The target is a nucleoside deaminase.

Target sequence: MLAAIEEARKSMSQGGLPIGSVLVRDGKIVARGHNQRVQKGDPMAHAEIDCLTHAGRQKSYKDTVLYSTLMPCYLCSGAVVQFGVPRVIVGESVNFAGGPEFMRRHNVDVVDLQNADCIEMMKKFIAEHPELWSEDIGK

Starting minibinder sequence: QSRRERTLRIAAEQIEDLVRKGRISEEEAFRAFDEIMNDPDVRDGEDFTRAEIAELVERAIRRVR

In silico complex, binder last:
Amino acid sequence: MLAAIEEARKSMSQGGLPIGSVLVRDGKIVARGHNQRVQKGDPMAHAEIDCLTHAGRQKSYKDTVLYSTLMPCYLCSGAVVQFGVPRVIVGESVNFAGGPEFMRRHNVDVVDLQNADCIEMMKKFIAEHPELWSEDIGK
Amino acid sequence: QSRRERTLRIAAEQIEDLVRKGRISEEEAFRAFDEIMNDPDVRDGEDFTRAEIAELVERAIRRVR
């Protein structure tokens, strides 16, 4: 989870939402990403999508684990299911519920760590930038 | 809310602390956490104390080294 938190902090230093992801295979990070919606003006550039984009063309995702600092939304949950990522390790879902039931219904192992650093980082961002958060969740 | 999720939360906390202290690498941490997630007793939701989780973490690290 620490590497995903590093990506989240990188996004925040760029003025974006502090959400980060890493894709791991065989104990090694094969891709990393962070929310780029603000930085790139791209509503599709969620942390998980950015991470998968950086991974590029993969023959299979069946031997990977996706780490994300925040529970994936429905968009990112769909990408997880579509590409057959079997396990998602989530930093927290206190600040966002996301789509864990959808992923679990499709046999994705979703583990919520309730990581205090992830919870506090996101909570602080929401308090300081409520308008950016509202945009990210379509409110 | 499962006993499995509690065990994994505590194990992840302990593993991350070891990475911060420089006692294990990031790669070792990912492999060790994967070992713990695949442990049959962990998957079955057995009840572990924090001390037993520390032993579980230590064994996982030894296996991935």

All structures and binding outcomes described here come from computation, and none has been measured.

Q: What do the binder mutations R20->E and F33->K do to the starting design?

A: They are expected to enhance affinity. In helix 1, E20 still rests against target L2 but gives up the arginine's salt bridge to target D117. In helix 2, F33 lay against target I89, whereas K33 only grazes target M1 and Y67.

Elsewhere, binder D34 loses its salt bridge to target R87, while binder Q1 and E16 gain hydrogen bonds to the target backbone at D112 and M1, respectively. These gains may outweigh the losses, though neither mutation can be credited alone. Both are carried forward in the best design so far.

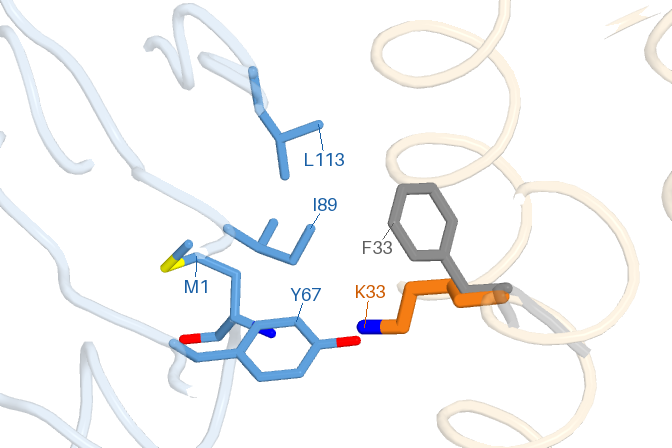
Binder F33->K near target M1, Y67, I89 and L113, with the old side chain gray, the new one orange and target residues blue. In every panel, a dashed line is a polar contact in that particular model; the description keeps to bonds found in a majority of the models.

Q: How does a mutant with E16->Y and F30->I compare with the best design so far?

A: Predicted affinity decreases sharply. Binder E16, in helix 1, bonded to the backbone of target M1, and binder F30, in helix 2, covered target V24, G27, I29 and Y67. The mutant cannot be placed reliably, so its contacts are unknown. Tyrosine may be a poor substitute for a carboxylate, and isoleucine may cover too little of a largely hydrophobic patch.

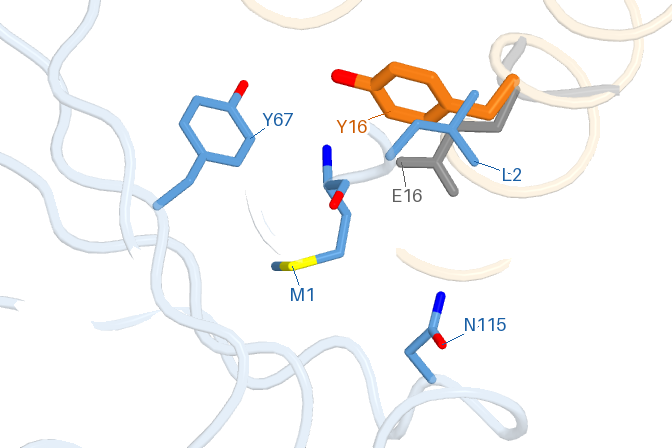
Binder E16->Y, overlaid on the earlier design's pose, with target M1, L2, Y67 and N115.

Q: What happens with Q1->F and E5->M?

A: The pair is predicted to be very damaging. Q1, in the binder's opening loop, and E5, in helix 1, both hydrogen-bonded to the backbone of target D112, and E5 formed a salt bridge with target R104. No dependable binding arrangement emerges, plausibly because two nonpolar side chains cannot replace those polar links.

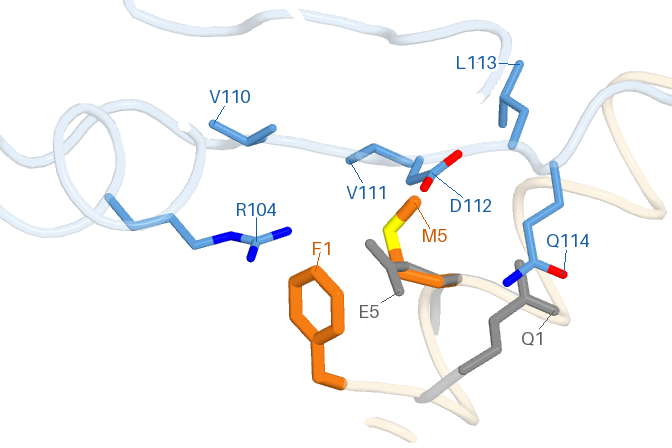
Binder E5->M and Q1->F, overlaid on the earlier pose, with target R104 and V110 through Q114.

Q: And if E5->M comes with L8->T?

A: This is expected to reduce affinity greatly. Methionine again removes the charge facing target R104, while threonine offers less hydrophobic surface where L8, in binder helix 1, met target V111. Either loss could matter, but the mutant's position on the target is too uncertain to tell.

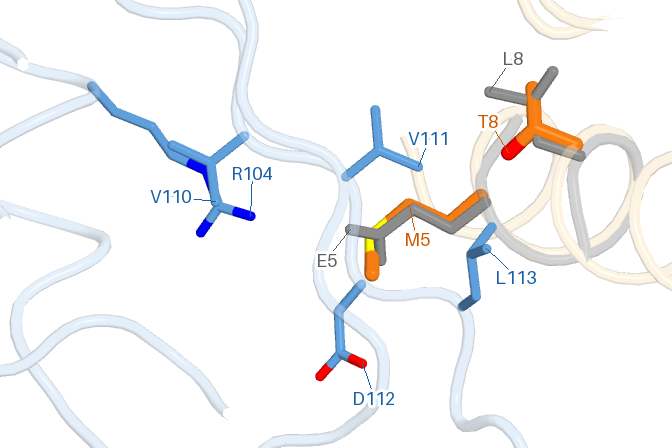
Binder E5->M and L8->T, superimposed on the earlier pose, with target R104 and V110 through L113.

Q: What is the effect of E16->Q with F30->Y?

A: The modelled effect is very harmful. Binder Q16 stays against target L2 and bonds to target N115, but lacks the glutamate's hydrogen bond to target M1. Binder Y30 keeps the same neighbours as phenylalanine. The lost backbone bond, or the cost of putting a hydroxyl against a hydrophobic patch, may be responsible.

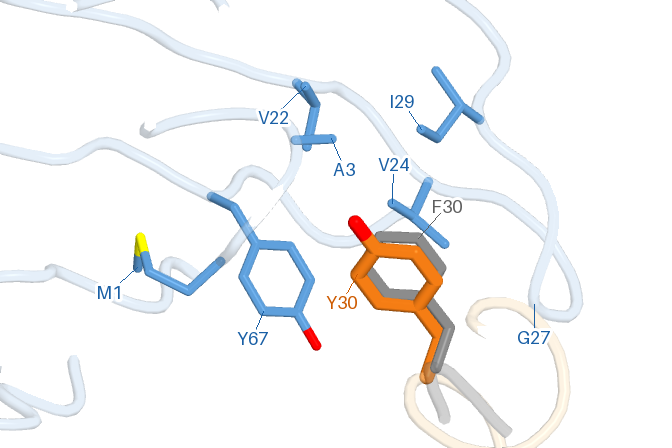
Binder F30->Y among target residues including V24, G27, I29 and Y67.

Q: How do E26->L and N38->D, both in binder helix 2, fare?

A: Predicted affinity falls steeply. Binder position 26 only skims target A3 and I29 with either side chain. Binder D38 turns a hydrogen bond with target R87 into a salt bridge, but binder Q1 loses its hold on target D112 and Q114. That distant loss may contribute, since the local contacts do not explain the drop.

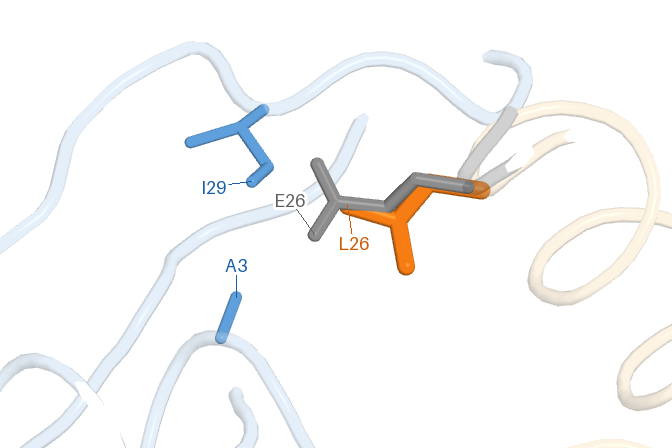
Binder E26->L beside target A3 and I29.

Q: What about E16->Q together with F30->K?

A: This mutant is predicted to be highly damaging. It has no trustworthy modelled position, so any explanation rests on the old contacts. Lysine brings a charge to where the binder's ring met target V24 and I29, which is probably costly, and glutamine removes the charge beside target M1.

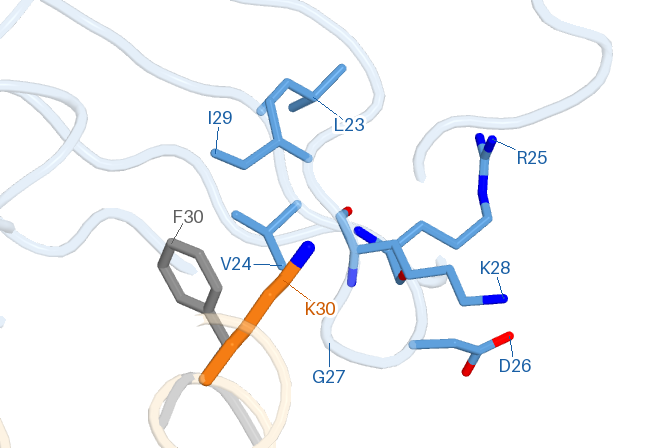
Binder F30->K, overlaid on the earlier pose, with target L23 through I29.

Q: What follows from Q1->N and F30->L?

A: A large decrease in affinity is predicted. The shorter binder N1 makes no lasting target contact. Binder L30 reaches the same target residues as phenylalanine, though perhaps less snugly than a flat ring. Binder E5 and E16 also lose their hydrogen bonds to the target backbone, and a new one from binder R9 to target D112 apparently does not compensate.

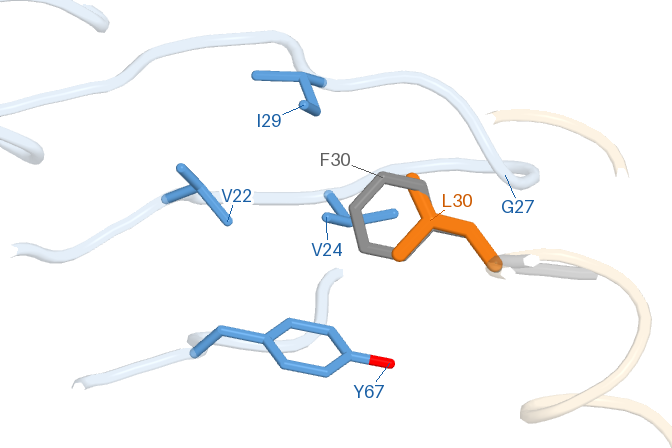
Binder F30->L with target V22, V24, G27, I29 and Y67.

Q: How does the binder respond to L8->I and E27->Y?

A: Its expected affinity is much reduced. Binder L8 sat against target V111, and E27, in binder helix 2, against target G27 and K28. Isoleucine branches closer to the backbone, and tyrosine removes a negative charge near the target's lysine. Either might disturb the fit, but the new contacts cannot be modelled with confidence.

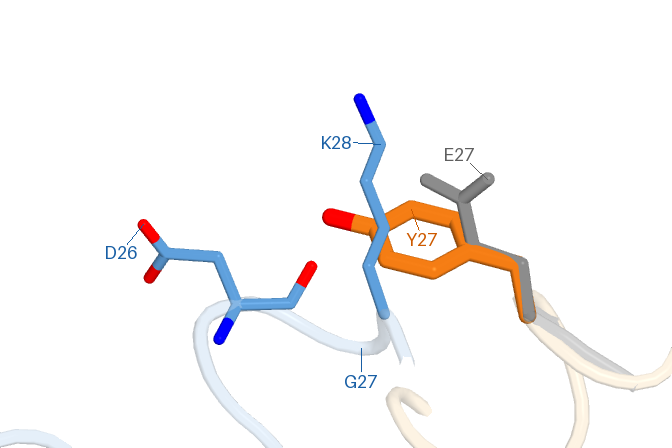
Binder E27->Y, superimposed on the earlier pose, with target D26, G27 and K28.

Q: What do M37->E and N38->H do?

A: They are predicted to be very harmful. In binder helix 2, M37 lay across target R87 and I89, and N38 hydrogen-bonded to that arginine. The mutant finds no convincing placement. Glutamate could in principle pair with the arginine, but it probably suits the hydrophobic isoleucine poorly, and histidine may not reproduce the hydrogen bond.

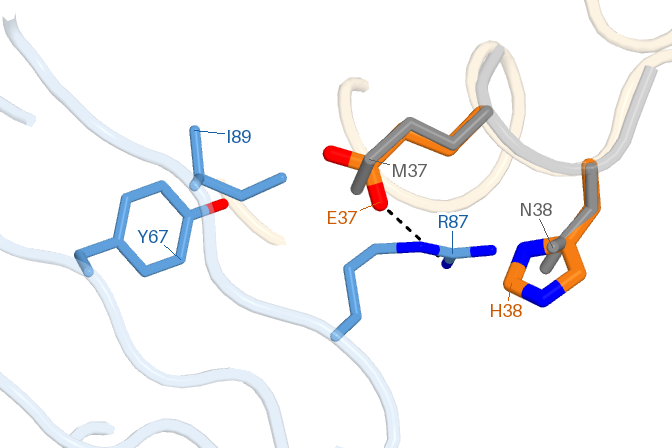
Binder M37->E and N38->H with target Y67, R87 and I89.

Q: What comes of A12->N with N38->E?

A: Predicted affinity increases. In helix 1, binder N12 rests on target L113 as alanine did. Binder E38 replaces the hydrogen bond to target R87 with a salt bridge, and binder E16 gains a bond to the backbone of target L2.

Aspartate at binder position 38 also made that salt bridge, in a mutant that fared badly, so the charge pair is no guarantee. Glutamate's longer reach may help, or the accompanying mutations may make the difference. Both A12->N and N38->E join the best design so far.

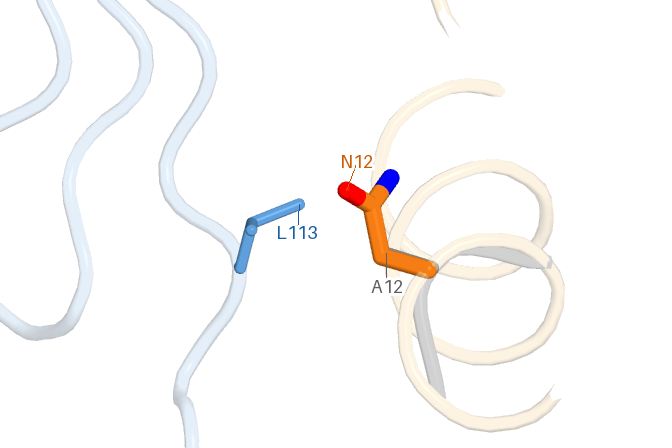
Binder A12->N beside target L113.

Q: On this background, how do L8->I and F30->Y perform?

A: They are expected to reduce affinity substantially. Binder I8 still meets target V111, and binder Y30 still covers the patch around target V24, although binder E16 no longer nestles against target M1. So small a change in contacts hardly explains the result, which suggests that exact side-chain shape matters.

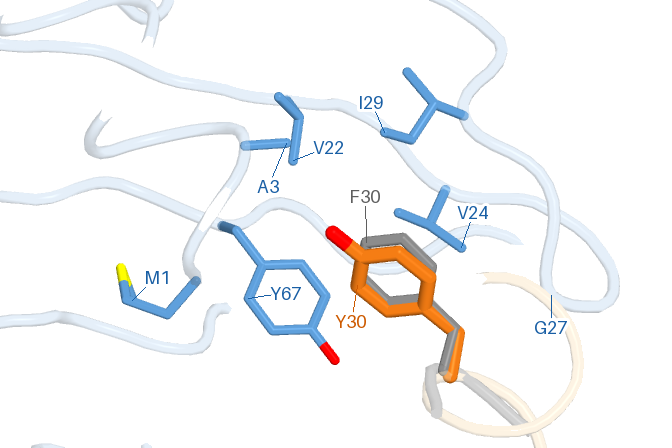
Binder F30->Y with nearby target residues, including M1, V24, I29 and Y67.

Q: What is the result of Q1->D and M37->F?

A: The combination is predicted to be damaging. Binder F37 keeps methionine's contacts with target R87 and I89, but binder D1 lets go of target D112 and Q114. Binder R9 picks up a backbone bond to target D112, and binder K33 settles against target Y67. The loss at position 1, or the ring's bulk, may outweigh those gains.

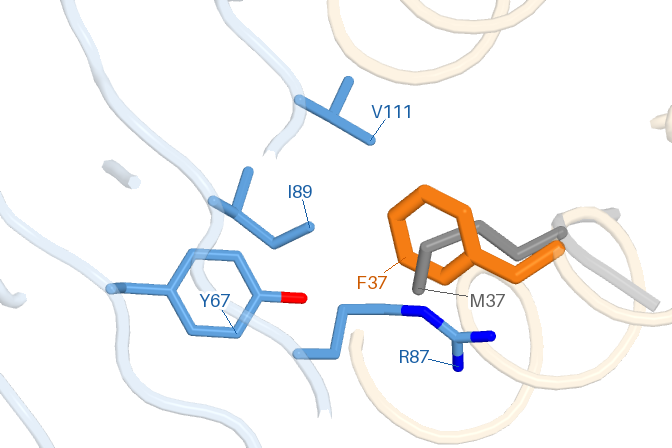
Binder M37->F with target Y67, R87, I89 and V111.

Q: What about R9->S and V19->I, both in binder helix 1?

A: Computed affinity decreases greatly. Binder R9 stretched along target L113 and Q114, whereas S9 touches the leucine and bonds to its backbone but misses the glutamine. Binder I19 meets target L2 as valine did. Lost coverage at position 9 or crowding at position 19 could be the cause, though the contacts do not settle it.

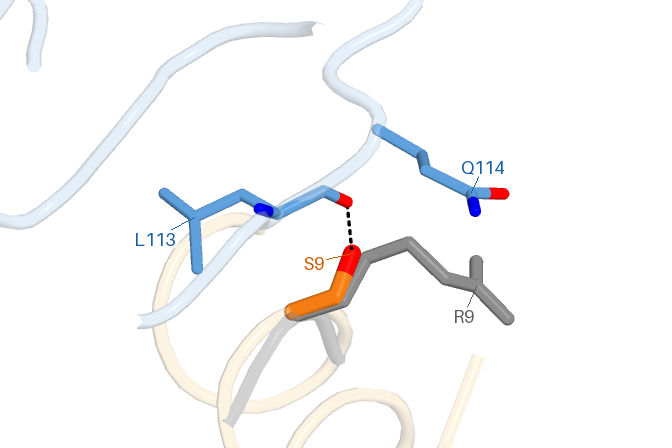
Binder R9->S beside target L113 and Q114.

Q: How does a mutant carrying E16->V and D34->I do?

A: It is expected to have far lower affinity. D34, in binder helix 2, only brushed target V65, whereas binder E16 bonded to the backbone of target M1 and L2. A valine side chain cannot make those bonds, so it is the likelier cause, but the mutant has no reliable pose and the two effects cannot be separated.

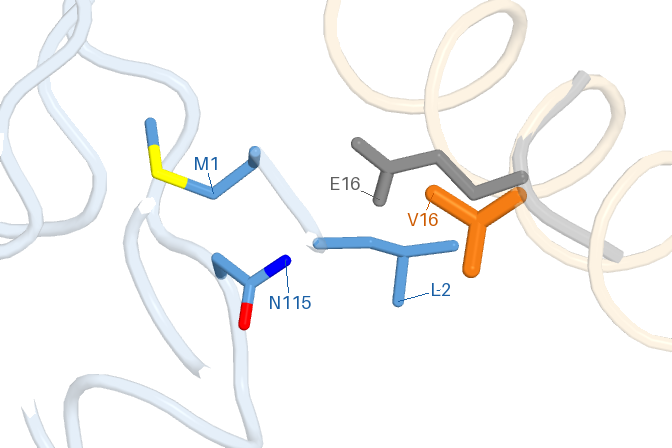
Binder E16->V, overlaid on the earlier pose, with target M1, L2 and N115.

Q: What happens with I10->V and M37->A?

A: The mutations are predicted to be harmful. Position 10, in binder helix 1, has no persistent target contact before or after. Binder A37 loses target I89 and scarcely reaches target R87, and binder Q1 parts from target D112 and Q114. Alanine is probably too short to fill methionine's place, although valine could also have an effect within the binder.

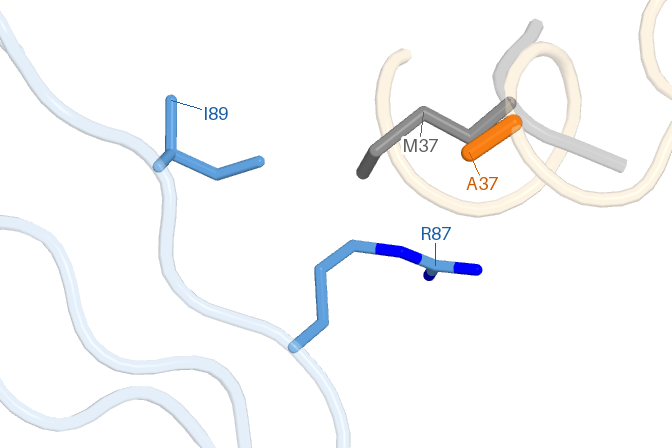
Binder M37->A beside target R87 and I89.

The best design overall carries A12->N, R20->E, F33->K and N38->E. Its predicted affinity is far higher than that of the starting design, and its interface is modelled with confidence.

Final sequence: QSRRERTLRIANEQIEDLVEKGRISEEEAFRAKDEIMEDPDVRDGEDFTRAEIAELVERAIRRVR

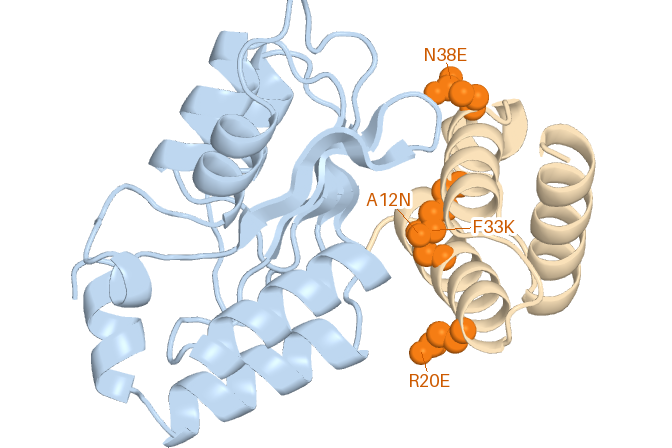
The whole final complex, with the target pale blue, the binder pale orange and the side chains that differ from the start as orange spheres.

For this target, the predictions favor two helices that combine closely fitted hydrophobic contacts with polar anchors. The hydrophobic contacts come from binder F30 on target V24, G27, I29 and Y67, binder L8 on target V111, binder M37 on target R87 and I89, and binder V19 on target L2. The favored anchors are binder glutamates: E5 at target R104, E16 at the backbone of target M1 and L2, and E38 at target R87. The binder's long polar Q1 and R9 cover the target stretch from D112 to Q114.

The predictions argue against removing the charge at binder position 5 or 16, shortening the side chain at 1 or 9, or replacing L8, F30 or M37, even with a similar residue. Because the mutations always came in pairs, these preferences are inferences, best supported at binder positions 16 and 30, where several different replacements all accompanied large predicted losses.